# Editing a minibinder against a putative anthocyanidin reductase

The target was a putative anthocyanidin reductase from Cryptomeria japonica.

Target sequence: MHRKGYDEKGSSTKVTAIKDAMRTLLIVETKKDTNFWITTTHDLTSVQVIFALIGDNDIHYQVLKYMQFTLGSIPIVHIEDVSNAHIFLMEHPSAQGRHICSVDSATIKSLKDLLSKQLKTSLKLYEEDSINRYVPFSSKKLLDMGFSYKYSLEHTFEEGIECCKKNKILN

Starting binder: DDEEEEIAAKMIDLAQALADIVRRSDDPKEVVKLAPKLMQDFVNNTPLDQDQKIILVHMLLFVVQRVERRRRRR

A model of the two together, with the target as the first chain:
Amino acid sequence: MHRKGYDEKGSSTKVTAIKDAMRTLLIVETKKDTNFWITTTHDLTSVQVIFALIGDNDIHYQVLKYMQFTLGSIPIVHIEDVSNAHIFLMEHPSAQGRHICSVDSATIKSLKDLLSKQLKTSLKLYEEDSINRYVPFSSKKLLDMGFSYKYSLEHTFEEGIECCKKNKILN
Amino acid sequence: DDEEEEIAAKMIDLAQALADIVRRSDDPKEVVKLAPKLMQDFVNNTPLDQDQKIILVHMLLFVVQRVERRRRRR
């Protein structure tokens, strides 16, 4: 037993044990041949988020509410910036551990406010769309290494809306 | 360390309960209502750090994905 402190690296051991327990529900495999991985916290696309926010997908809206309740915010990042972060970390051989990849930490209300502006319409707001205990995600570890995001929250949603219009899902 | 192992054991129990709900329920809408409630109760009664909370979000996404596949009949 060579440990001295009480707050040393218990996080990685706990994460490993919990990931093993989740294998019965979900086969999730991070990149085992590297010492790092990127966390975006969810797999919902900007289109799926848009449909949840306009009231067209109640299941995904429940997921957004749960994220906001549990995490204190909804982390947002463009898929291309996730790819850029992967490449960035692979080119930094000293990179290790979990890296949060989030350009912005939103709430359902802030996302609805943005989407209302971009769609030029009023979206219905509920009291639970806001939270009292906002906890932003920090990508400081990634940024301190020299990474920079190419896409903003606003641009990401603009692309999602254009995708919906091109496929005749929105006007 | 003992507290971490206890929390991990509780998270394993949660994962089994969610799997049971998914397996036993004939109605996907019921699963979507029950799973978040069970997970909210867990969060309220268990002191979790941020990494553990992220794992809970992944558990919910797994449940949602299973429900969506069953709803499509394929």
């Amino acid at each position: 037993m060579h440990r001295k402190g009480y707050d040393e690296k218990g996080s990685s051991t706990k994460v490993t044990a919990i990931k093993d327990a989740m294998r019965t529900l979900l086969i999730v495999e991070t990149k085992k041949d590297t010492n790092f991985w990127i966390t975006t916290t969810h797999d919902l696309t900007s289109v799926q988020v848009i449909f949840a926010l306009i009231g067209d997908n109640d299941i995904h809206y429940q997921v957004l509410k749960y994220m906001q309740f549990t995490l204190g915010s909804i982390p947002i990042v463009h898929i291309e910036d996730v790819s850029n972060a992967h490449i960035f970390l692979m080119e930094h051989p000293s990179a290790q551990g979990r890296h949060i990849c989030s350009v912005d930490s939103a709430t359902i209300k802030s996302l609805k406010d943005l989407l209302s502006k971009q769609l030029k319409t009023s979206l219905k707001l509920y009291e639970e769309d806001s939270i009292n205990r906002y906890v932003p995600f920090s990508s400081k570890k990634l940024l301190d290494m020299g990474f920079s995001y190419k896409y903003s929250l606003e641009h990401t949603f603009e692309e999602g809306i254009e995708c919906c219009k091109k496929n005749k899902i929105l006007n | 360390d003992d507290e971490e192992e206890e929390i991990a054991a509780k998270m394993i129990d949660l994962a089994q309960a969610l799997a049971d709900i998914v397996r036993r329920s004939d109605d996907p809408k019921e699963v979507v209502k029950l799973a978040p409630k069970l997970m909210q109760d867990f969060v309220n009664n268990t002191p979790l750090d941020q990494d553990q909370k992220i794992i809970l979000v992944h558990m919910l996404l797994f449940v949602v994905q299973r429900v969506e596949r069953r709803r499509r009949r394929r």

All structures and effects on binding described here came from prediction, and none was measured at the bench.

## Helix 1 and the start of helix 3

The first trial was Leu18Phe, which, taken alone, was predicted to bind about as tightly as the starting design. Leu18, on binder helix 1, only grazed the target's Leu25, and the phenylalanine found no lasting partner. Contacts elsewhere came and went without net benefit, so the starting design remained the incumbent, the design on which the next edit was made.

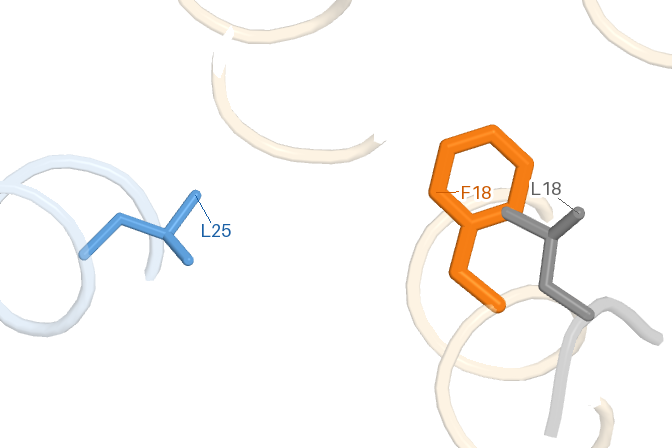
Leu18Phe beside target Leu25, with the old side chain in gray, the new one in orange and the target in blue. Throughout, dashed lines are the polar contacts of just the one model drawn; some don't hold up in repeat predictions, and the text doesn't count them.

Ile55Asp, on helix 3, amounted to a predicted improvement. The isoleucine had rested against the target's Ile18 and Met22, whereas the aspartate, in a shifted pose, formed a salt bridge with target Arg98. Binder Asp51 gained a backbone hydrogen bond to that arginine, and binder Val57 reached target Thr70. Pairing with the positive charge probably anchored this end of the helix better than the hydrophobic contacts had. Asp55 was carried forward.

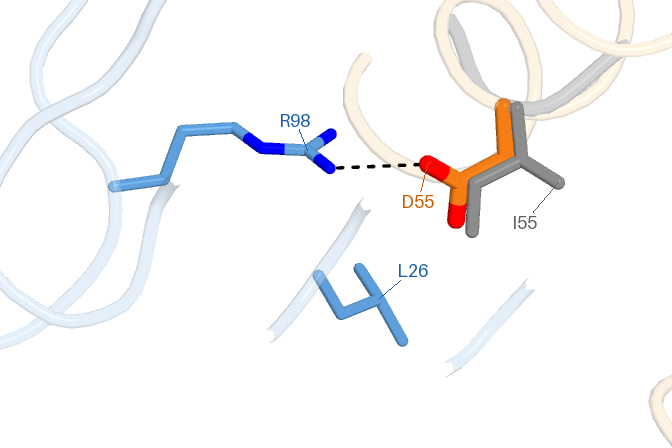
Ile55Asp with target Leu26 and Arg98, the old binder superposed on the new pose.

Gln50Glu and Lys53Arg together were computed to reduce affinity. Position 50, near the start of helix 3, stayed against target Phe137, while Arg53 kept the lysine's contact with target Thr70 and added a hydrogen bond to its backbone. The pose also moved. A carboxylate beside an aromatic ring may have cost more than the new bond returned, but the two edits were not separated.

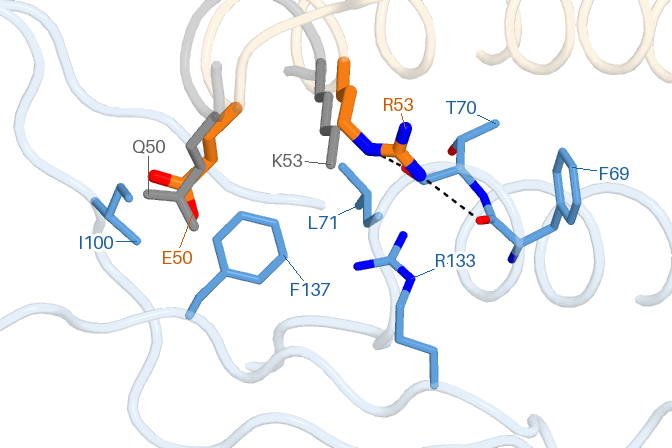
Gln50Glu and Lys53Arg among target residues including Phe69, Thr70, Arg133 and Phe137.

## The middle and far end of helix 3

Set against the incumbent, the modelled affinity of the His58Gln and Leu60Phe variant came out ahead. His58 had brushed the target's Leu25 and Glu29, and Gln58 still only skimmed Leu25. The clearer change was at position 60, where a loosely engaged leucine gave way to a ring that settled against target Val63 and Tyr66 as the pose adjusted. An aromatic side chain plausibly suited that hydrophobic helix face, although the gain belonged to the pair. Both edits were kept.

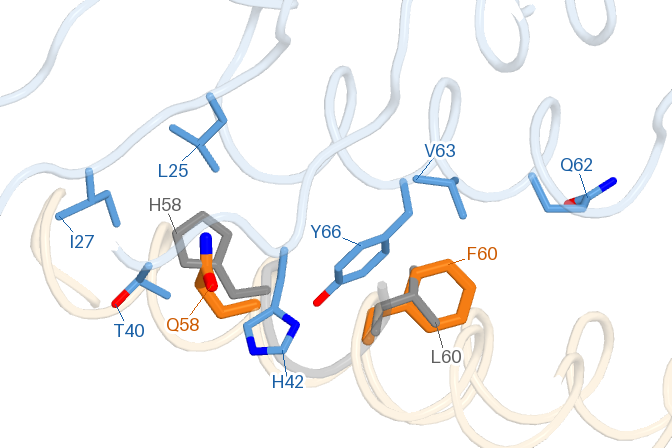
His58Gln and Leu60Phe with target residues including Leu25, His42, Val63 and Tyr66.

Phe60Ile, frankly, looked like a step backward in the prediction. The binder shifted, and the isoleucine held on to target Tyr66 but lost Val63. The shorter, beta-branched side chain apparently could not span the neighbouring helical turns that phenylalanine had covered.

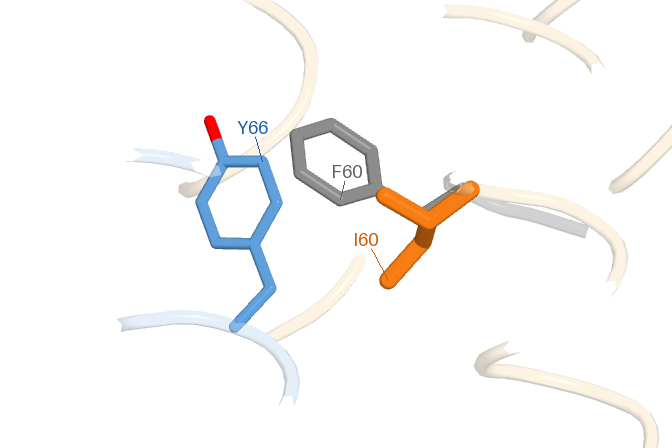
Phe60Ile beside target Tyr66, with the old binder overlaid on the new pose.

The computed effect of Arg71Tyr on binding was neutral. Near the far end of helix 3, Arg71 had made only glancing contact with target Ile59, and in the altered pose the tyrosine made none that persisted. There seemed to be little to lose there at this stage, and the incumbent stood.

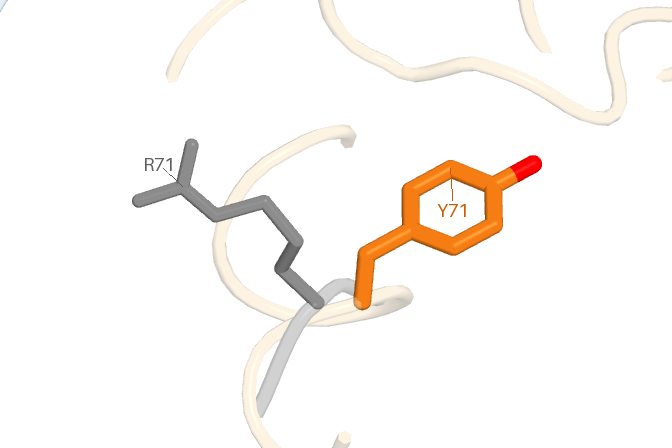
Arg71Tyr with the old binder superposed on the new pose and no target residue near enough to draw.

On its own, Glu68Gly was predicted to bind less tightly than the incumbent. Glu68, a turn back along helix 3, had lain against target His60 and hydrogen-bonded to it. Glycine gave up both interactions, and the pose changed. Its flexibility may also have loosened the helix.

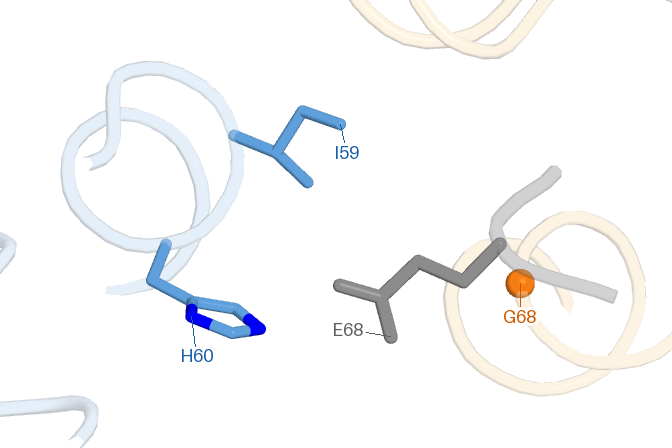
Glu68Gly opposite target Ile59 and His60.

## Helices 2 and 3 along the target helix

Met39Phe, on helix 2, amounted to a neutral change in the model. Both side chains leaned on target Tyr66, although the binder moved and its Gln40 lost contact with that tyrosine. Either hydrophobic residue seemed adequate, and methionine stayed.

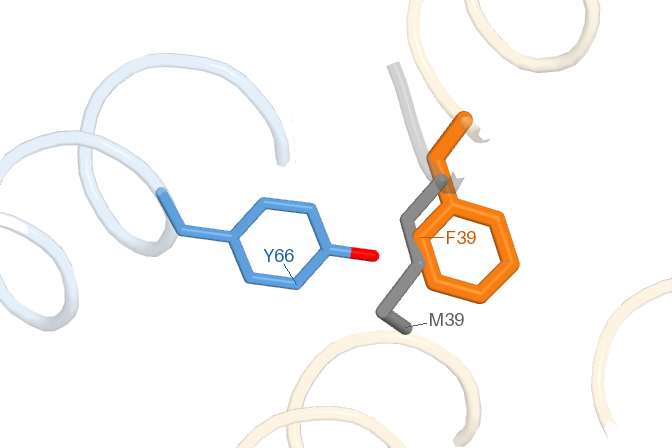
Met39Phe against target Tyr66.

Val32Thr with Lys53Thr registered as affinity-reducing in the prediction. On helix 2, Val32 had sat against the target's Ile59 and Gln62, but threonine retained only a faint touch on Gln62. Thr53 still met target Thr70, while binder Gln40 came away from target Tyr66. Replacing a methyl with a hydroxyl beside Ile59 was a plausible cause, though a cost at position 53 could not be excluded.

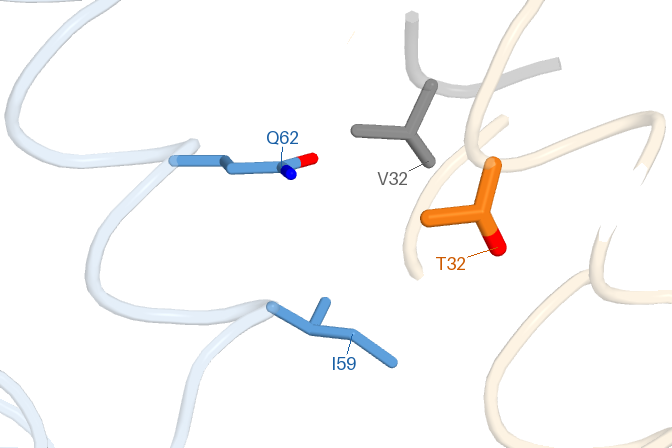
Val32Thr near target Ile59 and Gln62.

With Ile54Leu and Val57Lys, predicted affinity came out far behind the incumbent's. Both positions lay on the binding face of helix 3: Ile54 against the target's Leu25 and Phe137, and Val57 among its Leu25, Tyr66, Met67, Thr70 and Leu71. The variant could not be placed reliably, so there were no new contacts to read. Burying a lysine in that largely nonpolar pocket was the likelier problem, but neither edit was tested alone.

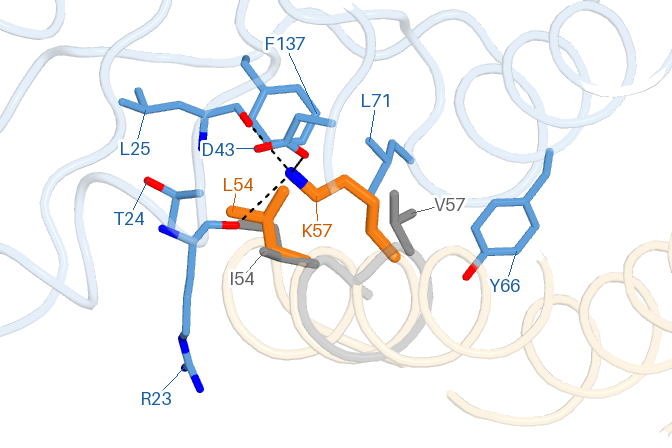
Ile54Leu and Val57Lys with target residues including Leu25, Tyr66, Leu71 and Phe137.

Asn44Ser with Leu56Ile looked like a wash for predicted binding. Position 44 on helix 2 only skirted target Phe69, and position 56 on helix 3 did the same with target Tyr66, both before and after a shift in pose. These marginal sites appeared to tolerate modest changes, and neither edit was kept.

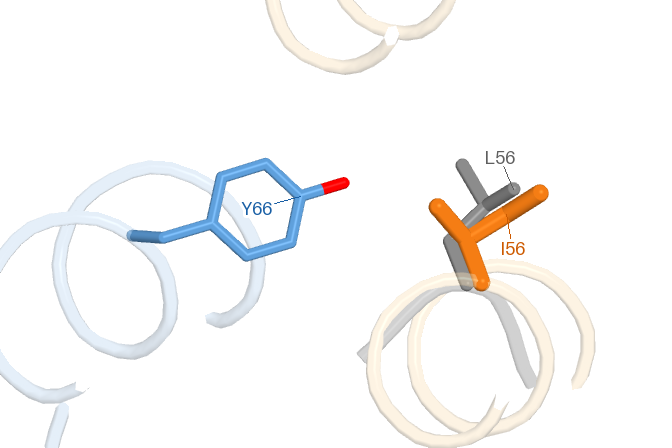
Leu56Ile near target Tyr66, the old binder overlaid on the new pose.

The effect of Leu56Phe, judged against the incumbent, was a reduction in computed binding. The ring engaged target Tyr66 more fully than leucine had, but the pose moved and binder Gln40 lost that same tyrosine. That loss had also accompanied the neutral Met39Phe, so the contacts alone did not explain the result.

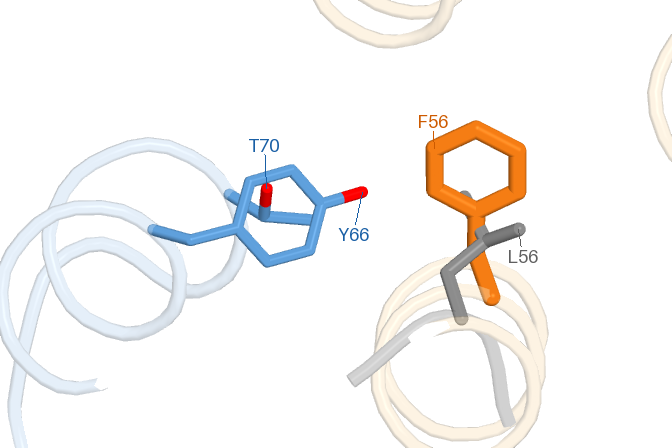
Leu56Phe beside target Tyr66 and Thr70.

## The binding face of helix 3

Taken alone, Lys53Phe was expected to bind far less tightly than the incumbent. Lys53 had lain along target Thr70, and with phenylalanine no trustworthy arrangement of the complex emerged. A rigid ring may have fitted poorly where a flexible, charged chain had served. Arginine and threonine had also appeared here in weaker variants, though each with a second edit.

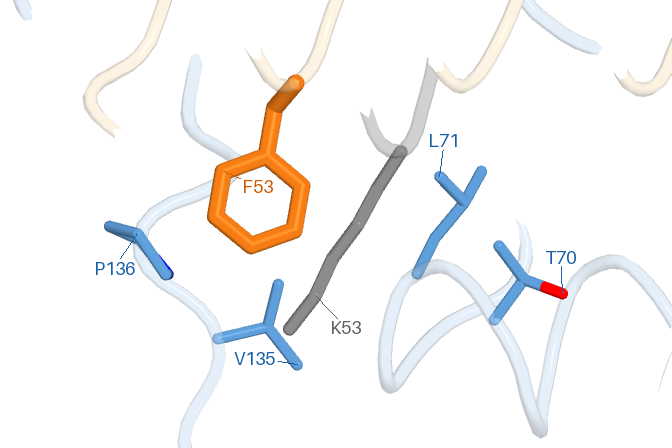
Lys53Phe with target Thr70, Leu71, Val135 and Pro136.

Ile54Gln with Phe60Leu added up to a predicted setback. Gln54 left target Leu25, kept Phe137, and gained contact with Thr39 and a hydrogen bond to Arg98, while Leu60 still reached target Val63 and Tyr66. In the shifted pose, binder Ala19 met target Leu25, binder Gln50 bonded to the backbone of target Leu71, and binder Leu61 traded target Val63 for Met67. The new hydrogen bonds perhaps failed to repay the hydrophobic surface given up at the two edited sites.

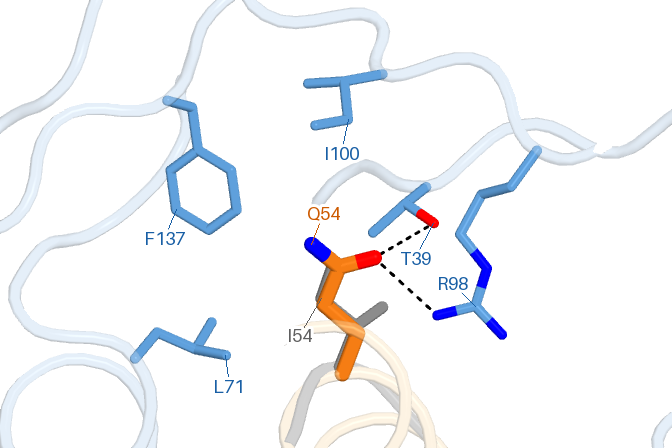
Ile54Gln with target residues including Thr39, Arg98 and Phe137, the old binder superposed on the new pose.

Leu56Tyr with Leu61Lys was computed to be strongly affinity-reducing. Leu56 had been at the fringe of target Tyr66 and Leu61 against target Val63, but the variant gave no dependable binding mode. The tyrosine echoed the unfavourable ring already tried at position 56, and the lysine brought charge to a nonpolar contact. Either or both could have been responsible.

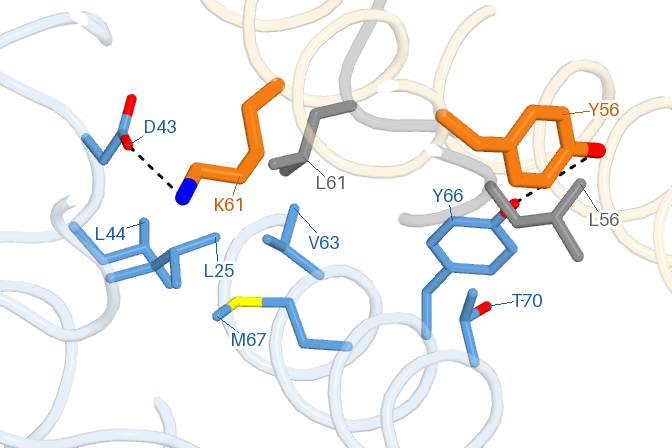
Leu56Tyr and Leu61Lys among target residues including Asp43, Leu44, Val63 and Tyr66.

For Leu61Phe, modelled affinity came out even with the incumbent's. The side chain exchanged target Val63 for Asp43 in a nearby target loop, and one contact seemingly made up for the other. Leucine was retained.

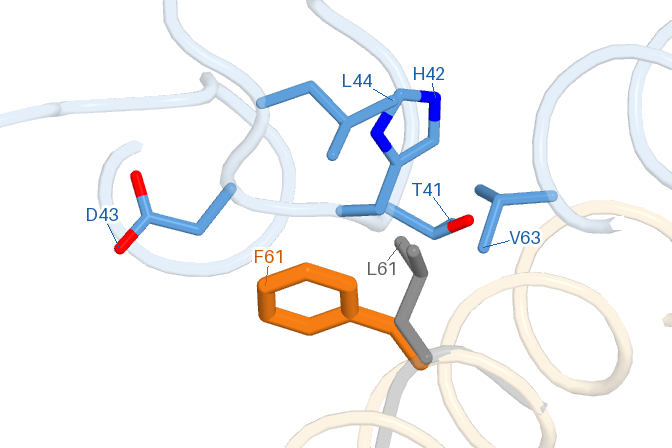
Leu61Phe with target Thr41, His42, Asp43, Leu44 and Val63.

Gln40Leu with Val57Gly looked like a long step backward in the prediction. Gln40, on helix 2, had rested on the target's Tyr66 and Phe69, and Val57 had filled the pocket between target Leu25 and the helix carrying Tyr66. No convincing complex formed in the model. Glycine would have emptied that pocket and could have weakened helix 3, although the share due to Gln40Leu remained unknown.

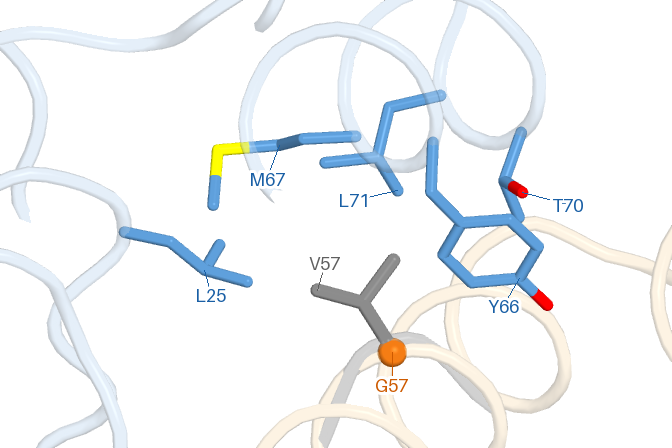
Val57Gly facing target Leu25, Tyr66, Met67, Thr70 and Leu71, the variant superposed on the earlier design's pose.

The predicted effect of Val64Ala on binding was a large improvement. Val64, on helix 3, had sat on target Val63, whereas alanine lay against target Ile59 as the binder resettled. Along helix 2, Val32 gained target Asp58, Pro36 gained target Gln62, and Val43 gained target Tyr66. Binder Gln40 lost that tyrosine, and binder Glu68 lost its hydrogen bond to target His60. The smaller, helix-favouring residue probably let both helices seat more snugly, and the edit was kept.

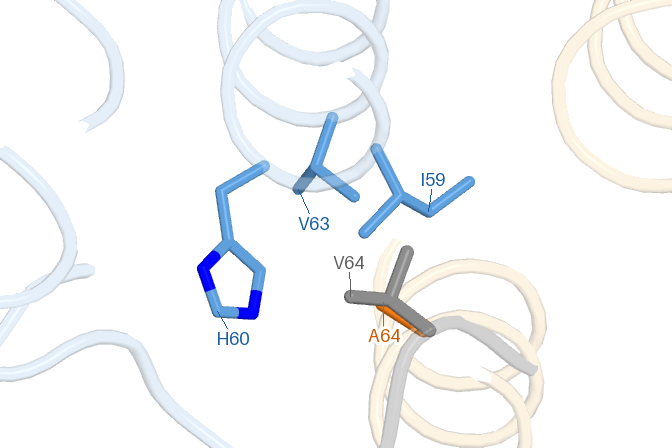
Val64Ala with target Ile59, His60 and Val63, the old binder overlaid on the new pose.

## The whole interface

The best design carried Ile55Asp, His58Gln, Leu60Phe and Val64Ala. It was predicted to bind far better than the starting design, and its interface was modelled with confidence.

Final binder: DDEEEEIAAKMIDLAQALADIVRRSDDPKEVVKLAPKLMQDFVNNTPLDQDQKIDLVQMFLFVAQRVERRRRRR

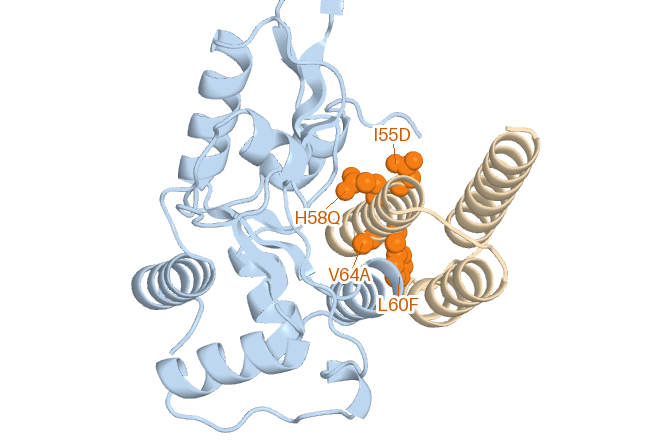
The final complex, with the target in pale blue, the binder in pale orange and the side chains that differ from the start as orange spheres.

The predictions favoured a hydrophobic core on binder helix 3, with each side chain sized to its site. In the final model, Ile54 covered the target's Leu25, Ile27, Ile100 and Phe137, and Val57 sat among its Leu25, Tyr66, Met67 and Leu71. Aliphatic residues seemed to suit both, though each was changed only in paired edits. Position 60 did best with an aromatic ring lying along the target helix from Ile59 to Tyr66, position 61 accepted leucine or phenylalanine, and position 64 strongly preferred alanine to valine. Helix 2 supported this core through the nonpolar Val32, Pro36, Met39 and Val43.

Around the core, the predictions favoured matched polar partners. Binder Asp51 and Asp55 formed salt bridges with target Arg98, Lys53 lay on target Thr70, and Gln58 bonded to the backbone of target His42. At the far end, binder Glu68 bonded to target Asn57 and Arg71 paired with target Asp58. The models disfavoured aromatic rings at positions 53 and 56, isoleucine at 60 and glycine at 68, along with paired edits that put polar residues at 32 or 54, lysine at 57 or 61, or glycine at 57.